Point mutations in a minibinder against a CID domain-containing protein

The target was a bilaterian CID domain-containing protein, or possibly one domain of it: MDVVKSFNDELSGIYEAKPPISRAKMSSLTKKAIKGIKFYKHIVQSVEKFVQKCRPEYKVPGLYVIDSVVRQSRHQFGAEKDVFMPRLCKNIITTFQHIYKCPEETSRRR

The starting design was a 63-residue minibinder: MHKTVEDLADEFFDRLREIRDKHAGDPGSRRQEALEIMEALKVFIPAAEVAKINEALEALRNQ

Predicted starting complex, target first:
């Protein structure tokens, strides 16, 4: 779980800097996600929540984080052994629909 | 063969990288990059919802 906390802390750091995300930060996020592969469900959930909740200027960066993690996982483990994409795909429709929405809350509003 | 959701996701992320590379080094095209990415996402969205998405993208452009 320390790896998941480290990933979440790094991910939260995106909010504290303006886009675009630096290559170094993208690489760090990717490496932390891969090191935390035993907890891939938590890592995918964190990125899904980030994409859903972040302001519009962070939506595209969030998609690039997902892409970087999936590609590195496939490169390192082979496409058939990658756990990140299959897990992401469970909620991909919902996650991507939230990308179109403004950063206002998704709670009910008339 | 019928495309799976994972096949569609693969195609989207390939397109995402193409779009990023197209706009690399051009901060002035960041809005256009985002619009192209949002256009690519439509493959996951039912046609009825696509009209709403186009309206939302239009509103973003007019900010």
């Amino acid at each position: 779980m320390d790896v998941v906390k480290s990933f979440n802390d790094e991910l939260s750091g995106i909010y504290e800097a303006k886009p675009p995300i630096s290559r170094a930060k993208m690489s760090s996020l990717t490496k932390k996600a891969i090191k935390g592969i035993k907890f891939y469900k938590h890592i995918v959930q964190s990125v899904e929540k980030f994409v859903q909740k972040c302001r519009p200027e962070y939506k595209v960066p969030g998609l690039y984080v997902i892409d970087s993690v999936v590609r590195q996982s496939r490169h390192q483990f082979g496409a058939e052994k990658d756990v990140f994409m299959p897990r992401l795909c469970k909620n991909i429709i919902t996650t991507f629909q939230h990308i179109y929405k403004c950063p206002e809350e998704t709670s009910r509003r008339r | 063969m019928h495309k799976t959701v994972e096949d569609l996701a693969d195609e989207f992320f390939d397109r995402l990288r193409e779009i990023r590379d197209k706009h690399a080094g051009d901060p002035g095209s960041r809005r256009q990059e985002a619009l192209e990415i949002m256009e690519a996402l439509k493959v996951f969205i039912p046609a009825a919802e696509v009209a709403k998405i186009n309206e939302a993208l239009e509103a973003l452009r007019n900010q």

The site was a largely helical face of the target, where the nonpolar Leu63, Met85, Phe96 and Ile99 lay alongside Tyr64, Tyr100 and the charged Asp67, Arg71 and Arg74. The binder met it with two helices. All structures and binding effects described here were computed, not measured. Each variant was built on the current lead, initially the starting design. Mutations always refer to the binder.

The first variant combined p.Ala9Gln and p.Arg17His in helix 1. Ala9 had rested on the target's Met85, while Arg17 had formed a salt bridge with its Asp67 and lain near its Arg71. The variant was predicted to be affinity-lowering. The binder adopted a different pose, with Gln9 hydrogen-bonded to the target's Ser68 and His17 lacking a steady partner. Either crowding at position 9 or the lost salt bridge could have been responsible.

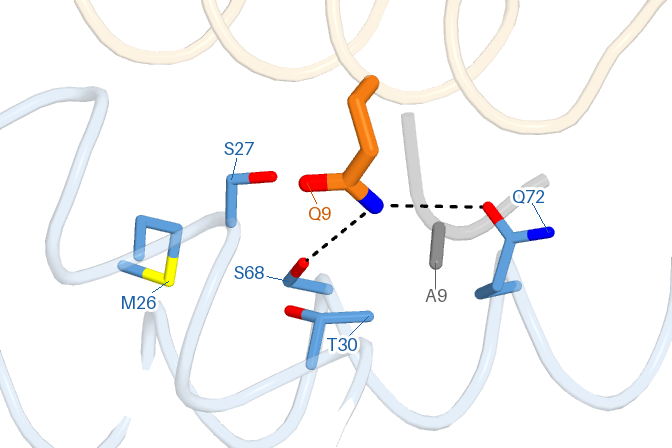
The p.Ala9Gln site near target Met26, Ser27, Thr30, Ser68 and Gln72, with the old binder overlaid on the new pose (old side chain gray, new orange, target blue). In every panel, a dashed line is a polar contact in that particular model; the text follows the consensus of the predictions, so the two can differ.

In helix 2, p.Ile37Leu was paired with p.Ile45Val. Ile37 had touched the target's Val60 and Tyr64, and Ile45 its Gln97 and Tyr100. Predicted affinity fell sharply, and no reliable pose emerged. Both mutations preserved nonpolar character, suggesting that branching or length mattered at one or both positions.

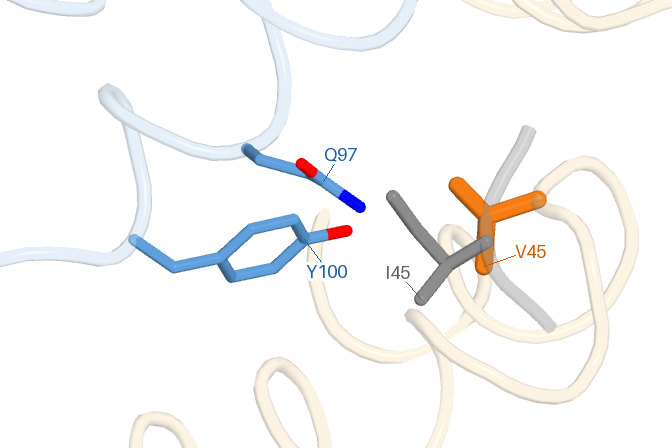
The p.Ile45Val site with target Gln97 and Tyr100, overlaid on the earlier pose.

The mutation p.Phe13Lys replaced a ring nestled among the target's Ile66, Asp67, Met85, Leu88 and Phe96. With it in place, computed binding was much weaker than for the current lead. The binder could not be placed with confidence, probably because a charged amine is costly to bury in a mostly nonpolar pocket.

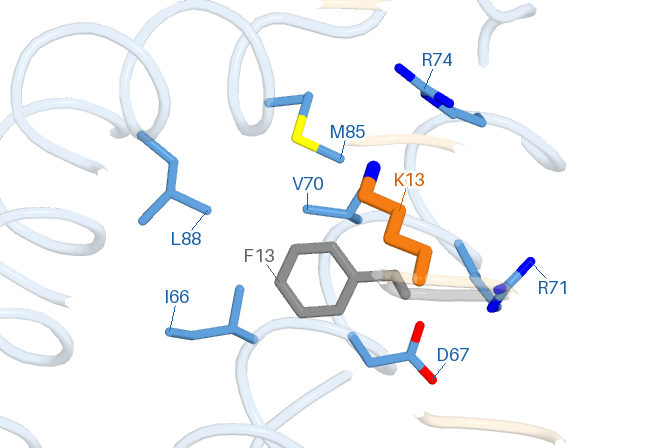
The p.Phe13Lys site with target Ile66, Asp67, Met85 and Leu88, overlaid on the earlier pose.

The mutation p.Glu49Lys reversed the charge of a helix 2 residue with no steady target contact. It was predicted to be affinity-preserving and was not retained. Lys49 only grazed the target's Gln97, so the position seemed too peripheral for its charge to matter much.

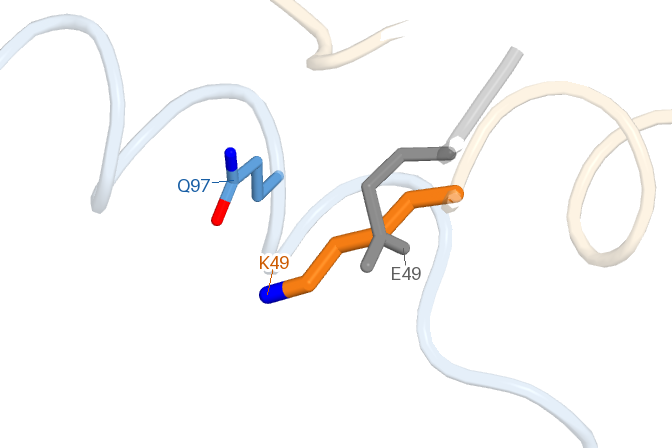
The p.Glu49Lys site beside target Gln97.

The mutation p.Leu41Phe enlarged a helix 2 residue lying against the target's Phe96, Ile99 and Tyr100. Modelled affinity went down. Phe41 reached the target's Leu63 but gave up Tyr100, and the binder's Met38 lost its contact with Ile99. The rigid ring apparently fitted this space less well than leucine.

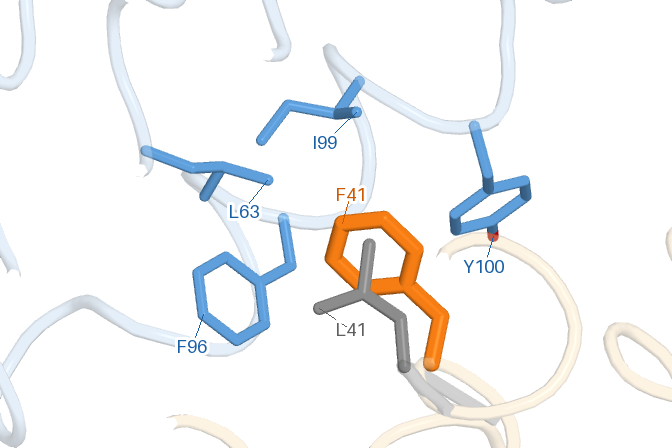
The p.Leu41Phe site among target Leu63, Phe96, Ile99 and Tyr100.

The pair p.Glu6Met and p.Asp10Leu removed acidic groups from helix 1. Both had formed salt bridges with the target's Arg74, and Glu6 had also touched its Met85 and Cys89. Binding was predicted to be stronger, and this variant became the current lead. Met6 lay on the target's Met85, Pro86 and Cys89, and Leu10 on its Arg74 and Met85, although the binder's Val5, Ala9 and Phe13 lost some packing. Covering this nonpolar patch was probably worth more than the salt bridges, which compete with water, but neither mutation could be credited alone.

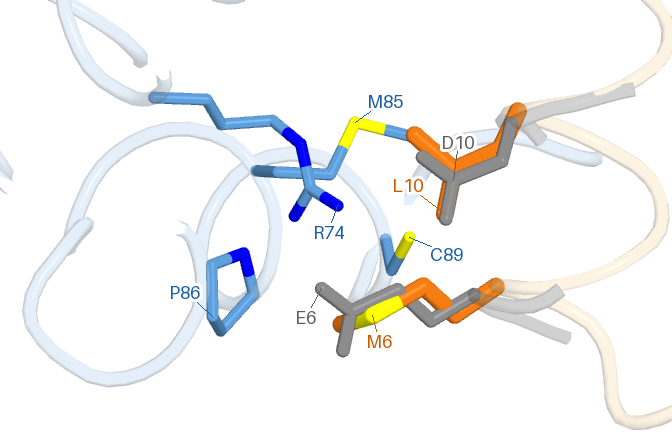
The p.Glu6Met and p.Asp10Leu sites with target Arg74, Met85, Pro86 and Cys89.

Next came p.Leu16Phe with p.Arg30Ile. Leu16, in helix 1, had contacted the target's Leu63, Tyr64 and Asp67, and Arg30, in helix 2, had hydrogen-bonded to the backbone of its Pro19. The prediction classed the variant as strongly affinity-lowering. Phe16 kept the same neighbors, but Ile30 found none, the pose shifted, and the binder's Phe13 lost a backbone hydrogen bond to the target's Arg71. Added bulk, the lost Pro19 bond, or both may have unseated the binder.

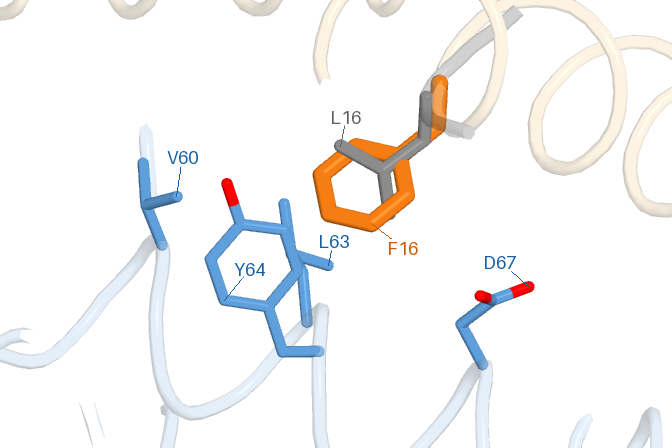
The p.Leu16Phe site with target Val60, Leu63, Tyr64 and Asp67.

The mutation p.Arg20His shortened a helix 1 side chain that had leaned on the target's Tyr64. Computed affinity dropped steeply, and the pose became uncertain. Arginine's long chain and flat, charged tip can lie along an aromatic ring, an arrangement that histidine perhaps could not reproduce.

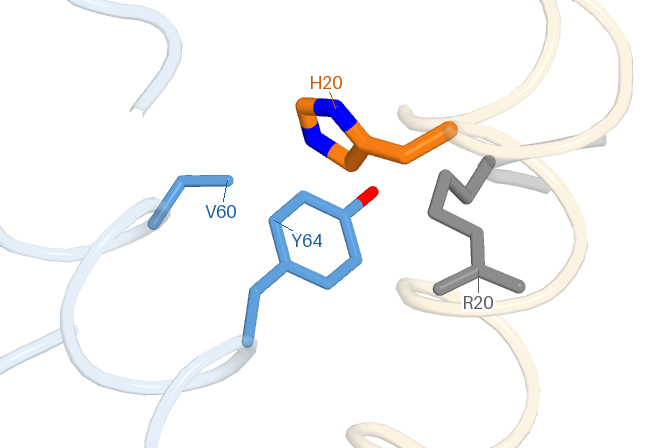
The p.Arg20His site with target Val60 and Tyr64, overlaid on the earlier pose.

The mutation p.Leu16Phe was then combined with p.Arg30His, again altering the contacts with the target's Leu63, Tyr64, Asp67 and Pro19. With these in place, predicted binding was weaker than for the current lead. Phe16 again kept its neighbors, His30 had no steady partner, and the backbone bond to the target's Arg71 disappeared. Histidine appeared less harmful than isoleucine at position 30, while the recurring loss of the Arg71 bond hinted at crowding by Phe16.

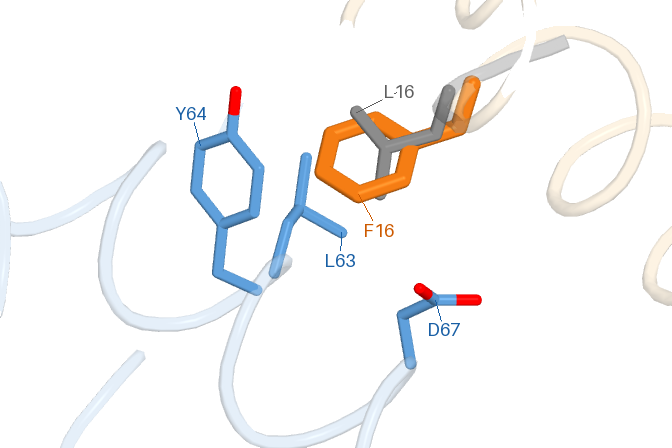
The p.Leu16Phe site with target Leu63, Tyr64 and Asp67.

The mutation p.Lys42Arg changed a helix 2 residue that had no steady target contact in the current lead. It was predicted to be strongly affinity-enhancing and was carried forward. Arg42 settled against the target's Tyr100, which the binder's Ile53 no longer touched. The binder's Val5, Phe13 and Phe44 also gained packing on the target's Cys89, Leu88 and Ile92, respectively. Since the charge was unchanged, the benefit plausibly came from the broad guanidinium group meeting the ring and helping to seat both helices.

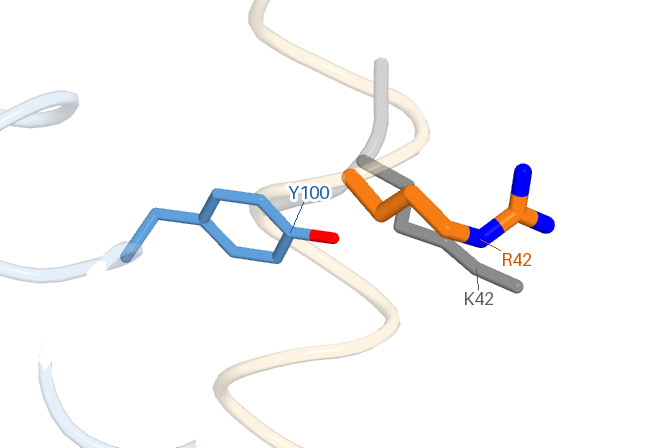
The p.Lys42Arg site beside target Tyr100.

The next variant joined p.Leu10Phe and p.Arg17Glu. Leu10 had covered the target's Arg74 and Met85, and Arg17 had lain against its Arg71 despite their like charges. Predicted affinity was far down. Phe10 kept the same partners and Glu17 formed a salt bridge with Arg71, while the binder's Lys52 left the target's Ile93. These contacts did not explain so large a loss, and the new charge pair did not prevent it.

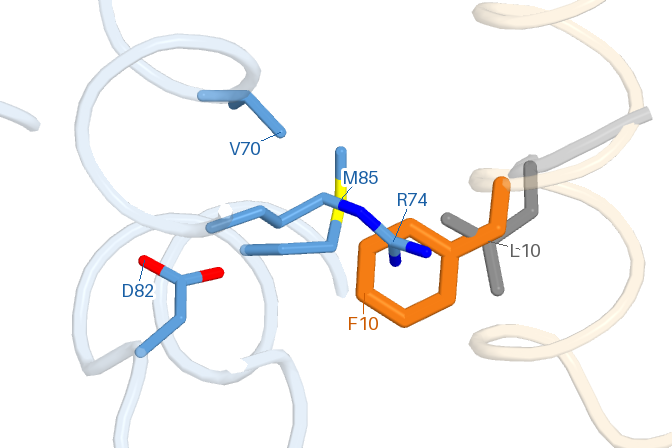
The p.Leu10Phe site with target Val70, Arg74, Asp82 and Met85.

The mutation p.Phe12Ile removed a helix 1 ring that had touched the target's Leu63 and Phe96. With it in place, modelled binding was weaker than for the current lead. Ile12 reached only Phe96, and the binder's Val5 and Leu16 lost packing, although its Arg17 regained the salt bridge to the target's Asp67. The smaller side chain probably left the nonpolar center underfilled.

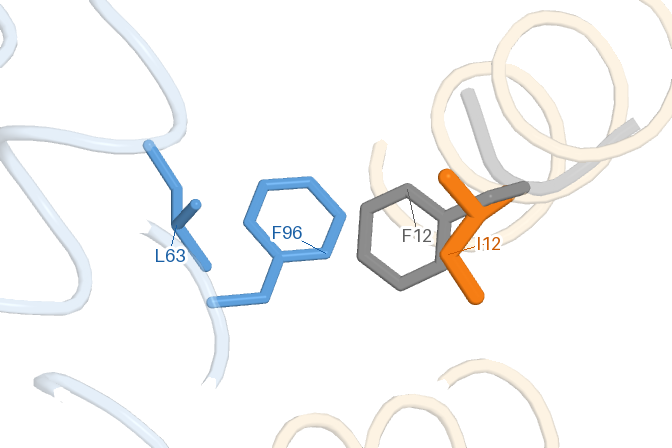
The p.Phe12Ile site with target Leu63 and Phe96.

The mutation p.Ala9Asn altered a residue that only brushed the target's Met85, Cys89 and Ile92. It was predicted to be strongly affinity-lowering, and no dependable pose was found. Together with the earlier glutamine variant, this suggested that the position had little room for a larger, polar side chain.

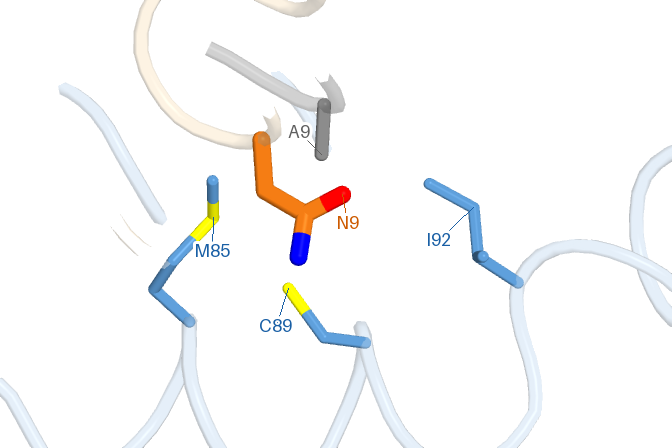
The p.Ala9Asn site with target Met85, Cys89 and Ile92.

The mutation p.Arg17Ala truncated the side chain lying against the target's Arg71. Computed affinity declined sharply. Ala17 scarcely reached Arg71, and the binder's Val5, Arg30 and Phe44 lost contacts, although its Arg20 gained a salt bridge to the target's Asp67. Arginine's packing, and perhaps its positive charge near Asp67, seemed to outweigh any repulsion from Arg71.

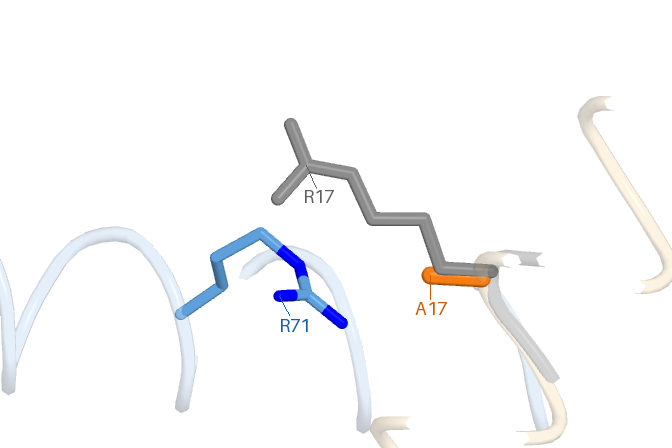
The p.Arg17Ala site beside target Arg71.

The mutation p.Val5Ile lengthened a helix 1 residue resting on the target's Cys89. With it in place, predicted binding was about the same as for the current lead, which was kept. Ile5 still touched Cys89, and its extra carbon apparently added nothing useful.

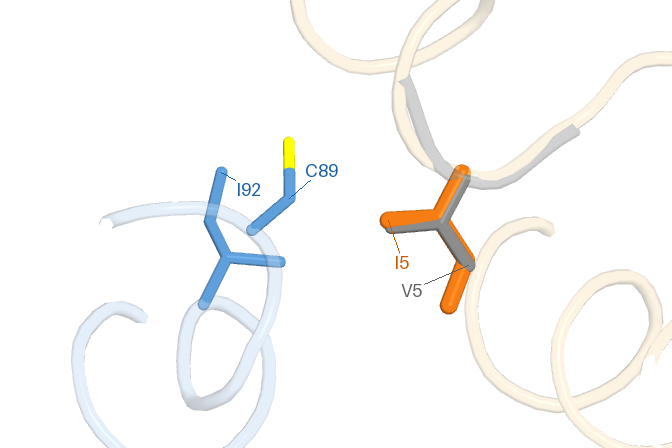
The p.Val5Ile site with target Cys89 and Ile92.

Another variant combined p.Leu16Lys and p.Arg17Tyr. Leu16 had contacted the target's Leu63, Tyr64 and Asp67, and Arg17 its Arg71. The pair was predicted to be strongly affinity-lowering and gave no trustworthy pose. A charge placed against Leu63, the loss of Arg17, or both could have accounted for this.

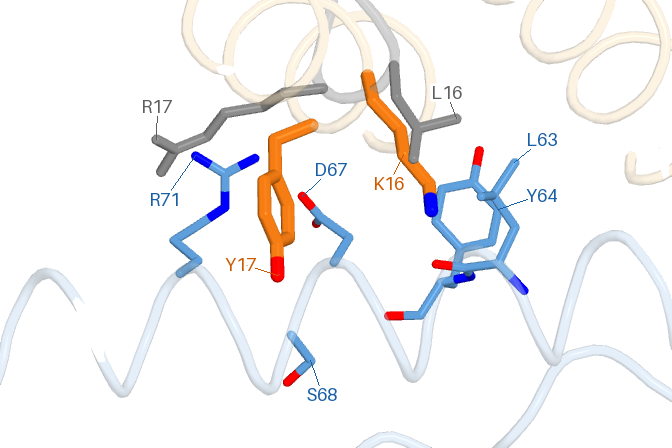
The p.Leu16Lys and p.Arg17Tyr sites with target Leu63, Tyr64, Asp67 and Arg71, overlaid on the earlier pose.

The mutation p.Arg17Tyr was also paired with p.Arg42Met, replacing the arginines that lay on the target's Arg71 and Tyr100, respectively. Modelled affinity fell steeply, again without a well-defined pose. The effects could not be separated, but the result agreed with the earlier signs that arginine suited both positions.

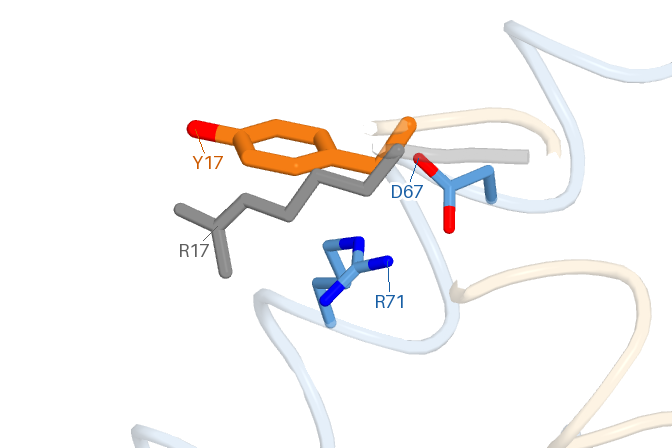
The p.Arg17Tyr site with target Asp67 and Arg71.

The best design carried p.Glu6Met, p.Asp10Leu and p.Lys42Arg. It had a confidently modelled interface and was predicted to bind far better than the starting design.

Its sequence was: MHKTVMDLALEFFDRLREIRDKHAGDPGSRRQEALEIMEALRVFIPAAEVAKINEALEALRNQ

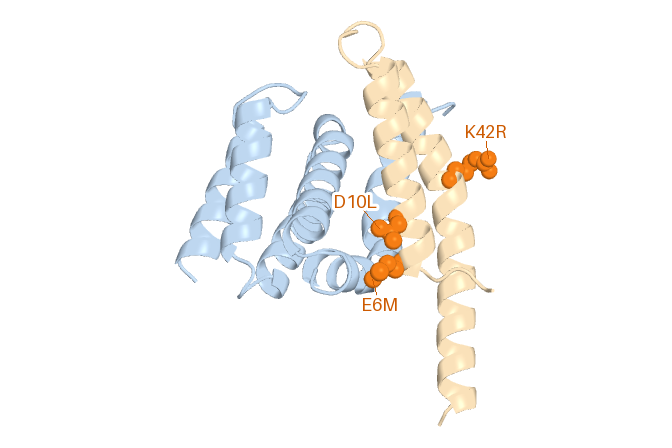
The final complex, with the target pale blue, the binder pale orange and the side chains that differ from the start as orange spheres.

The predictions favored a closely fitted nonpolar center. The binder's Phe12, Phe13 and Leu41 gathered around the target's Phe96, with Leu16 against its Leu63 and Tyr64, and the binder's Ile37 and Ile45 were best left unchanged as a pair. Near the target's Met85, the preferred arrangement was nonpolar Met6 and Leu10 in place of acidic residues, with a small alanine at binder position 9.

Around that center, the predictions favored arginine at binder positions 17, 20 and 42, against the target's Arg71, Tyr64 and Tyr100, respectively. Arg30, by the target's Pro19 and Pro20, was also worth keeping, though it was never varied alone. Binder positions 5 and 49 tolerated the changes tried. The changes to avoid were those that buried a charge in the center, exchanged its leucines for rings, shrank its rings, put an amide at position 9, or removed Arg17 simply because it faced a like charge.